Client: This site on a GGDEF domain-containing protein from Bowmanella denitrificans mixes greasy side chains, strand backbone that needs hydrogen bonds, and scattered charges. How can a minibinder satisfy all three?

The target sequence is: MPFGDKVLQGLAALLKTEIRQIDVLARIGGEEFALLMPNVGIQQARLGLERLRQALAGQGILVNNQRYAVTISIGAAQAGELPVESLLQKVDNLLYQAKHKGRNRVETDFAQG

The starting binder is: EEDELRRYFEEAGLLQLYEYAMLKAKEKDPEGYKEGVRILERFPKNPDPDEAVRELLRFLIRELPDLFVIIIKLDDDDDDDEEEEERRR

Modelled complex:
Amino acid sequence: MPFGDKVLQGLAALLKTEIRQIDVLARIGGEEFALLMPNVGIQQARLGLERLRQALAGQGILVNNQRYAVTISIGAAQAGELPVESLLQKVDNLLYQAKHKGRNRVETDFAQG
Amino acid sequence: EEDELRRYFEEAGLLQLYEYAMLKAKEKDPEGYKEGVRILERFPKNPDPDEAVRELLRFLIRELPDLFVIIIKLDDDDDDDEEEEERRR
């Protein structure tokens, strides 16, 4: 297995330990994952996403018993009246903003609290 | 045959996705159930596995209440520009 795939496996494992059992995590291609968080309020969602970012930034990913320093960028939107494709495009744009504002960031379309 | 499909998703690391989609399909009327099952049965046959995952996610997004949708990207110092251009769809 290529080293890059082992890093992605480690990331998936870390994310799974940090999310709820009812959350849905799936790799969607490249170095990207989709996460669906049902039945949660805005503040809990924001805190949960920041917790994910901090967990990775603080401990990295364990590959072959060695820790590798990596970070993630996160784009997130609350589902609402938008069609699914428009919602996904909004999330993609928020992810783009996170990357270009310095990476290792969470960008959302929902207000705090 | 259902065991075969479930095992396929399990080996792909997507068992939770399969179980959620099946659960939600069972909550629909008979036509909605058939549609959900059809999406799951098409998954191993799709020549683009990333599109197959996105199709299942679209189904779930419509069915899950009070939902937040998130995309997470591993940060990489070297390839941001290539990824940006690939995001144009």
């Amino acid at each position: 297995m290529p080293f890059g795939d082992k890093v992605l496996q480690g990331l998936a494992a870390l994310l799974k330990t940090e999310i709820r059992q009812i959350d849905v995590l799936a790799r969607i291609g490249g170095e990207e994952f989709a996460l669906l968080m049902p039945n949660v309020g805005i503040q809990q969602a924001r805190l949960g996403l920041e917790r994910l970012r901090q967990a990775l930034a603080g401990q990295g990913i364990l590959v072959n018993n060695q820790r590798y320093a990596v970070t993630i960028s996160i784009g997130a939107a609350q589902a609402g009246e938008l069609p699914v494709e428009s919602l996904l495009q909004k999330v993609d744009n928020l992810l783009y903003q996170a990357k270009h504002k310095g990476r290792n960031r969470v960008e959302t379309d929902f207000a705090q609290g | 045959e259902e065991d075969e499909l479930r095992r396929y998703f399990e080996e792909a690391g997507l068992l939770q996705l399969y179980e959620y989609a099946m659960l939600k399909a069972k909550e629909k009327d008979p036509e909605g159930y058939k549609e959900g099952v059809r999406i799951l049965e098409r998954f191993p046959k799709n020549p683009d596995p990333d599109e197959a995952v996105r199709e299942l996610l679209r189904f779930l997004i419509r069915e899950l209440p009070d939902l937040f949708v998130i995309i997470i990207k591993l940060d990489d110092d070297d390839d941001d520009d290539e990824e940006e251009e690939e995001r144009r769809r």

Consultant: The structures and binding changes here all come from computed predictions for each variant, with nothing measured. The binder's strand, residues 67 to 74, pairs with target strands, while its fourth helix covers a hydrophobic patch. Each candidate is made from the current lead, initially this starting design, and compared with it.

Client: What does R54F do in the fourth helix?

Consultant: It makes a poorer predicted binder. Binder Arg54 hydrogen-bonds to the backbone of target Ile28, whereas phenylalanine has no side-chain donor and only rests against that residue. Binder Arg58 also loses its salt bridge to target Glu85. Both polar losses may contribute.

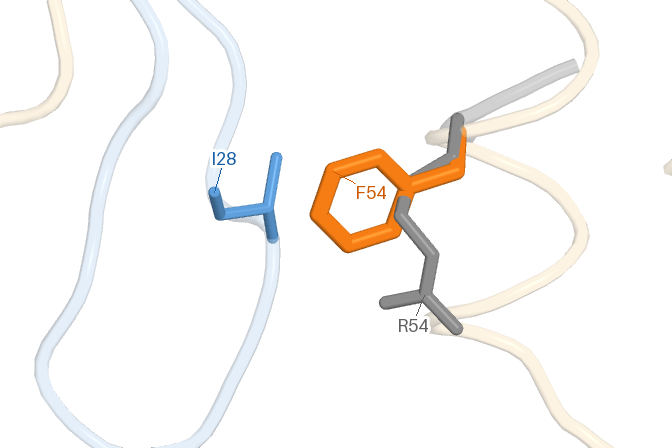
R54F beside target Ile28, with the old side chain gray, the new one orange and the target blue. Here and below, any dashes link polar atoms that lie close in one sampled model; the description keeps to bonds found in a majority of the models.

Client: How about L64K/L67A/D80E?

Consultant: This candidate is a poorer predicted binder. Both binder leucines touch target Leu36 and neither replacement does, although Lys64 hydrogen-bonds to target Asn39. Binder position 80 also leaves target Lys99. Reduced hydrophobic cover is a plausible cause, but no substitution is isolated.

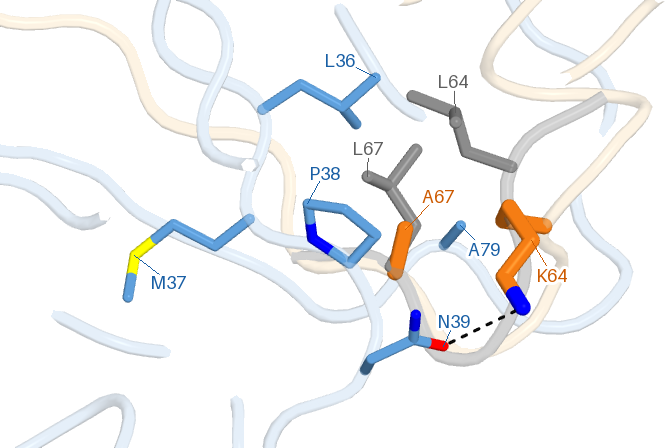
L67A and L64K with target Leu36, Pro38, Asn39 and Ala79.

Client: And R58Q/I71M/D75A?

Consultant: The result is a much poorer predicted binder. Neutral Gln58 on the binder loses the salt bridge to target Glu85, and Met71 trades target Glu32 and Leu95 for Asp92. Just past the binder's strand, alanine cannot replace Asp75's side-chain hydrogen bonds to target Thr71, Ser73 and nearby backbone. These losses may add up.

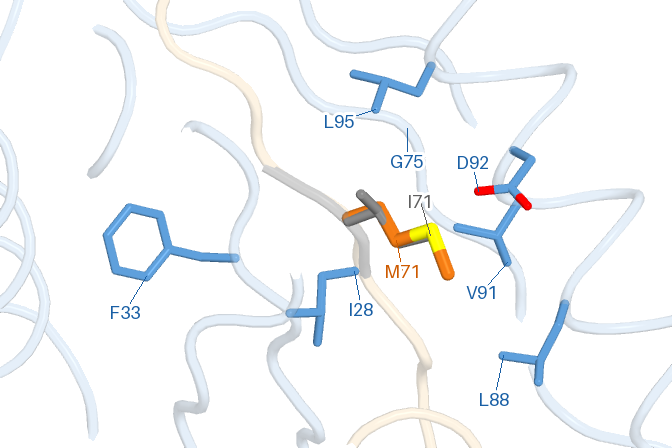
I71M among target Ile28, Val91, Asp92 and Leu95.

Client: What happens with L57S/F68L/K73E?

Consultant: That is also a far poorer predicted binder. Binder Ser57 gives up target Leu36, and Leu68 misses target Gly41, Ile42 and Ala45, which the ring reaches. Binder Glu73 gains a salt bridge to target Lys99 but sits near target Glu31 and Glu32, so repulsion may compound the lost packing.

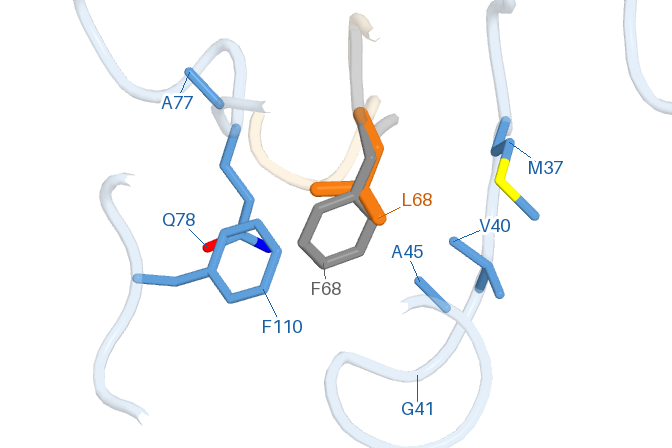
F68L near target Val40, Ala45, Gln78 and Phe110.

Client: Where does L64R/I70M/K73V land?

Consultant: Predicted binding is about level, so the current lead stays. Binder Met70 keeps isoleucine's contacts with target Leu35, Met37, Leu49 and Ala76, and Val73 keeps lysine's. Binder Arg64 loses target Leu36, perhaps offset by a new salt bridge from binder Arg54 to target Glu32.

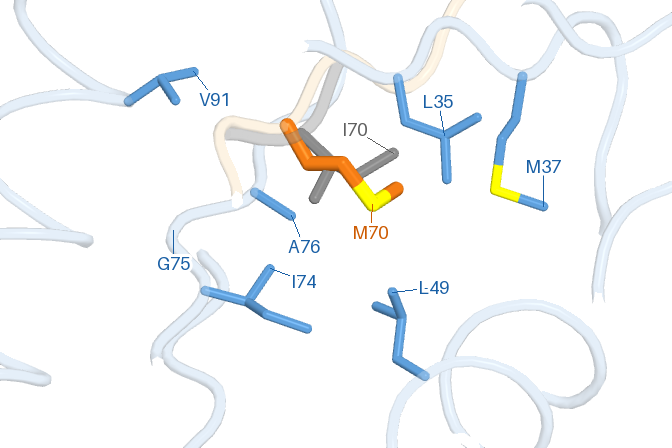
I70M among target Leu35, Met37, Leu49 and Ala76.

Client: What about F68T alone, in the strand?

Consultant: It is a comparable predicted binder and is not kept. Threonine sheds most of the ring's packing but retains the backbone pairing with target Met37 and adds a hydrogen bond to the backbone of target Val40. An aromatic ring appears dispensable here.

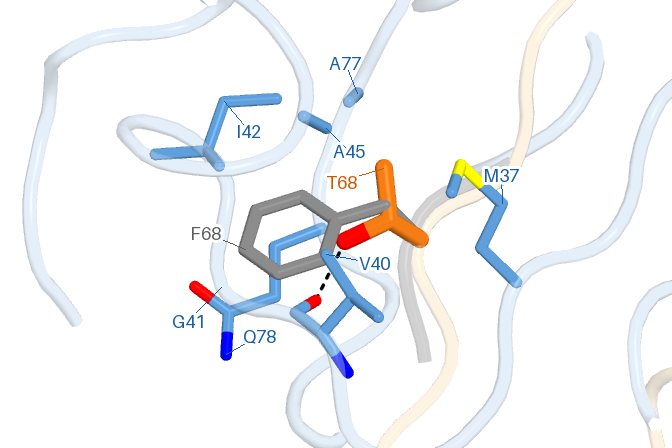
F68T beside target Met37, Val40 and Ala45.

Client: How does V53I/D66E/I71Q fare?

Consultant: It comes out a poorer predicted binder. Binder Ile53 settles against target Ile28, Glu66 keeps its backbone bond to target Asn39, and Gln71 adds hydrogen bonds to target Glu32 and Asp92. However, binder Arg54 loses its bond to target Ile28, and burying an amide among hydrophobic residues may cost more than the new bonds repay.

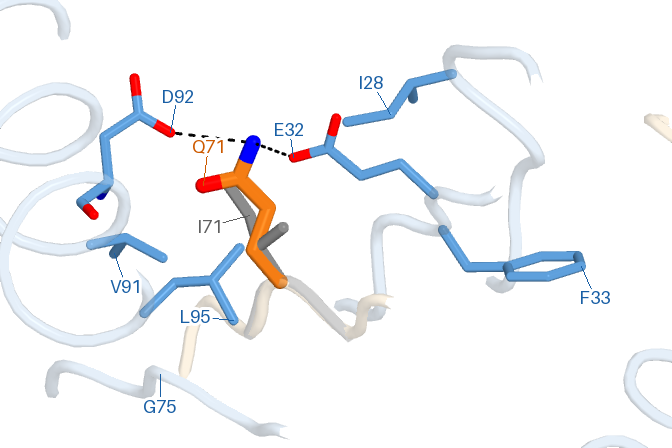
I71Q with target Ile28, Glu32, Val91 and Asp92.

Client: And R54V/L64N/D80L?

Consultant: Together they give a poorer predicted binder. Binder Val54 loses the hydrogen bond to target Ile28, Asn64 comes away from target Leu36 and Pro38, and Leu80 leaves target Lys99. With polar and nonpolar contacts both gone, the cause cannot be narrowed down.

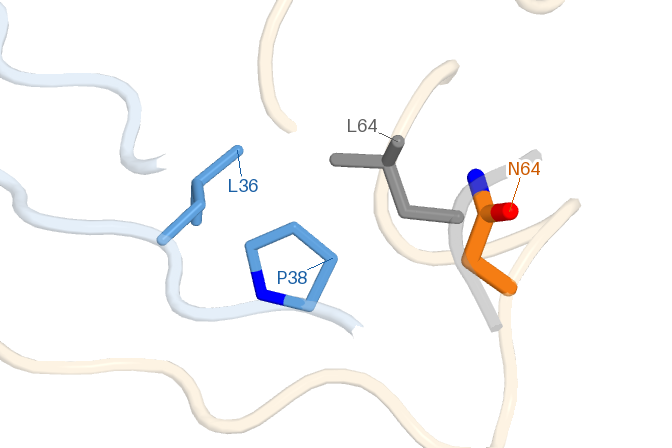
L64N next to target Leu36 and Pro38.

Client: What comes of P65A/L67F/I70W?

Consultant: A far poorer predicted binder. It cannot be placed reliably on the target, so its contacts are unknown. Binder Ile70 normally sits among target Leu35, Met37, Leu49 and Ala76. Tryptophan might overfill a space that accepts methionine, but that is conjecture, and the other substitutions could matter.

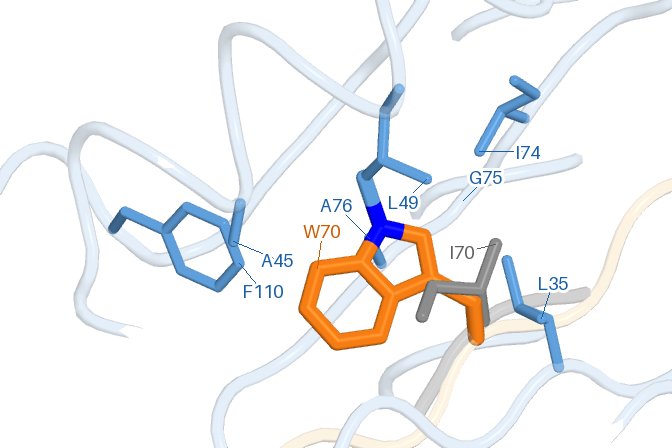
I70W with target Leu35, Leu49 and Ala76.

Client: How about R54S/L60A/D77N?

Consultant: This is a poorer predicted binder. Binder Arg54's hydrogen bond to target Ile28, Leu60's contact with target Leu36 and Asp77's salt bridge to target Arg103 all disappear. Serine and alanine are probably too short to reach, and asparagine lacks the charge.

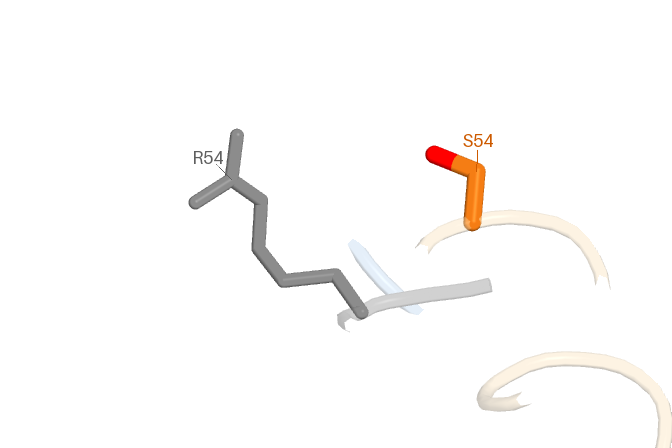
R54S, with the old binder laid onto the new pose and no target residue close enough to draw.

Client: What does L17N do in the second helix?

Consultant: It yields a better predicted binder, which becomes the current lead. Leucine only grazes target Val24, while asparagine lies against it and hydrogen-bonds to the backbone of target Ile22. Binder Tyr20 gives up those same contacts, and binder Leu60 now reaches target Val24. A short amide may simply fit this loop edge better.

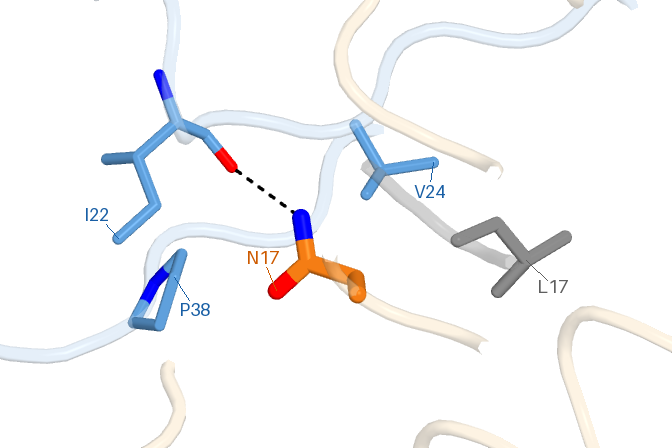
L17N near target Ile22, Val24 and Pro38, with the old binder laid onto the new pose.

Client: From there, what about N17L/D50E/I71Y?

Consultant: The candidate is a much poorer predicted binder. Restoring binder Leu17 removes the hydrogen bond to target Ile22. Binder Glu50 meets target Ile28 and Gly29, and Tyr71 adds target Ala34, Leu88 and Asp92 to isoleucine's contacts. The reversal probably contributes, though the other two cannot be judged from this combination.

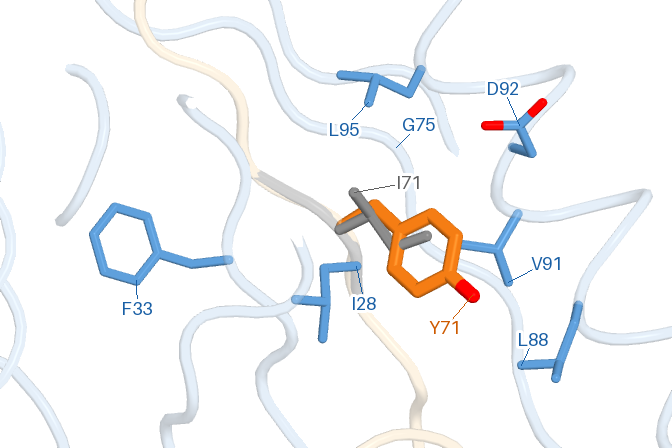
I71Y among target Ile28, Leu88, Val91, Asp92 and Leu95.

Client: And D50E by itself?

Consultant: Predicted binding is essentially unchanged, and the current lead keeps Asp50. Either acid merely brushes the target around Gly29, so the extra length seems to matter little.

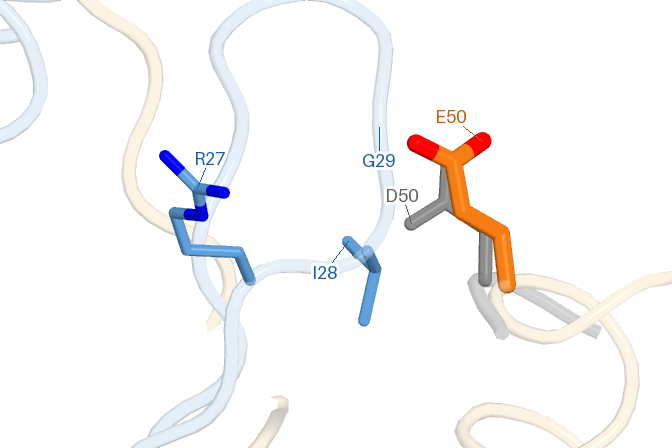
D50E near target Arg27, Ile28 and Gly29.

Client: What is the effect of R54I?

Consultant: It leaves a far poorer predicted binder. Arginine both lies against target Ile28 and hydrogen-bonds to its backbone, while isoleucine holds no lasting contact. Alongside the phenylalanine, valine and serine candidates, this suggests the position needs reach and a hydrogen-bond donor.

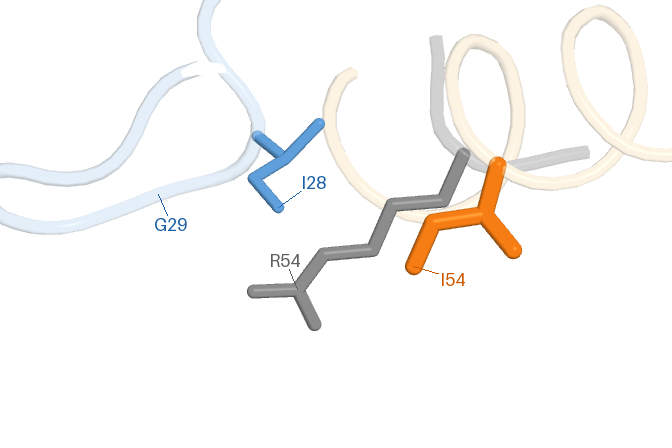
R54I beside target Ile28 and Gly29.

Client: And L57T, a turn along that helix?

Consultant: Threonine makes a poorer predicted binder. Leucine nestles against target Ala26 and Leu36, which the shorter, more polar side chain hardly reaches. That probably leaves this hydrophobic surface less well covered.

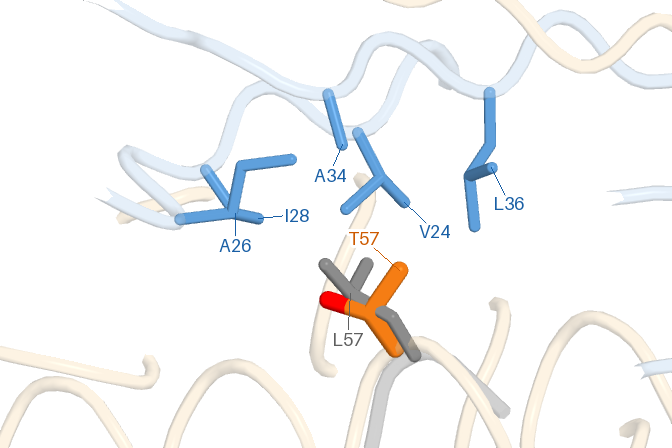
L57T with target Ala26, Ala34 and Leu36.

Client: How does E4A/L57A/R58K compare?

Consultant: It is a much poorer predicted binder. Binder position 4 stays off the target, Ala57 loses target Ala26, and Lys58 keeps the salt bridge to target Glu85 but loses target Leu88. The hydrogen bonds from binder Asn17 and Arg54 also vanish, suggesting that the helices sit differently.

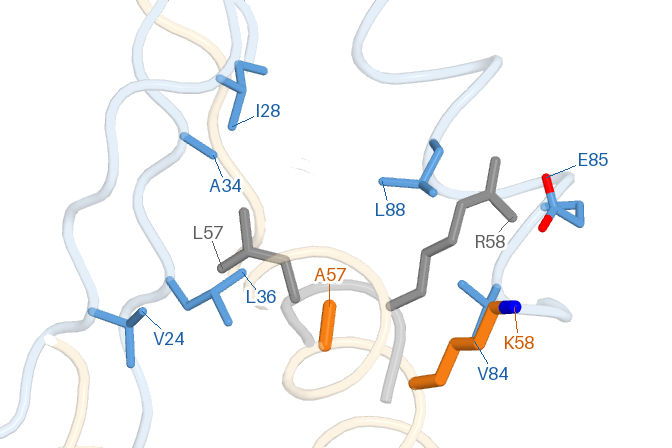
R58K and L57A with target Leu36, Val84, Glu85 and Leu88.

Client: What about E1Y, at the binder's N-terminus?

Consultant: That gives a poorer predicted binder. Neither residue makes a persistent contact with the target, so the contacts do not explain the result.

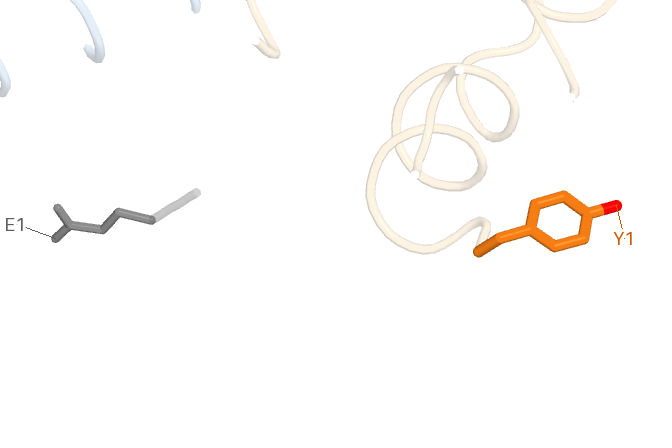
E1Y, with the old binder laid onto the new pose and no target residue near enough to show.

Client: And R62K/P65R/I71Y?

Consultant: This candidate is a better predicted binder and becomes the current lead. Binder Lys62 largely withdraws from target Val84. In the loop before the strand, Pro65 only skims target Asn39, whereas Arg65 hydrogen-bonds to the backbone of target Ala79, Gly80 and Leu82. Binder Tyr71 again extends to target Ala34, Leu88 and Asp92. Elsewhere, binder Ala12 and Gln16 bond to the backbone of target Leu25 and Gln21, and binder Asp50 forms a salt bridge with target Arg27. Since the tyrosine makes the same contacts in a much poorer candidate, the credit belongs to the combination.

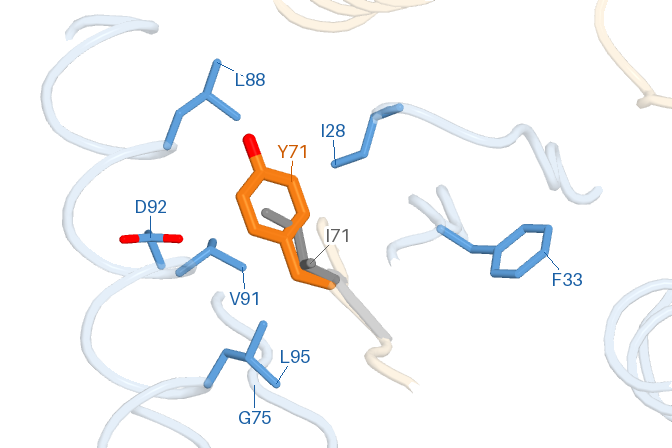
I71Y surrounded by target Ile28, Leu88, Val91, Asp92 and Leu95.

Client: Which design is best overall?

Consultant: The one carrying L17N/R62K/P65R/I71Y, a far better predicted binder than the start, with a confidently modelled interface.

Its sequence is: EEDELRRYFEEAGLLQNYEYAMLKAKEKDPEGYKEGVRILERFPKNPDPDEAVRELLRFLIKELRDLFVIYIKLDDDDDDDEEEEERRR

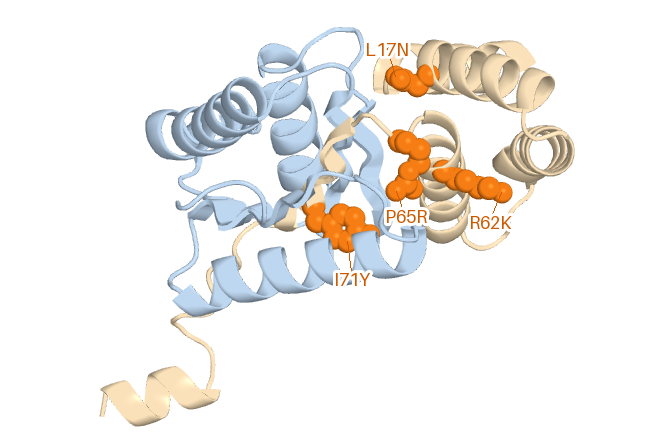
The whole final complex, with the target pale blue, the binder pale orange and the side chains that differ from the start as orange spheres.

Client: So what does this target want from a binder?

Consultant: The predictions favor a strand paired with the target's backbone and carrying hydrophobic side chains at binder positions 67, 69, 70, 72 and 74, followed by a hydrogen-bonding Asp75. Several of these are never varied, so their case rests on contacts alone. Binder position 68 accepts threonine, and within combinations 70 accepts methionine and 71 tyrosine.

In the binder's helices, the clearest preferences are Asn17 and Arg54, which bond to target backbone, and Leu57 over target Leu36. Binder Leu60 and Ile61 share that patch, Arg58 pairs with target Glu85, and Arg65 in the following loop plausibly adds another backbone anchor.

The predictions argue against removing the donor at binder position 54 or shrinking 57. Less certainly, because these come in combinations, they disfavor tryptophan at 70, glutamine at 71, an acid at 73 beside the target's glutamates, and alanine at 75.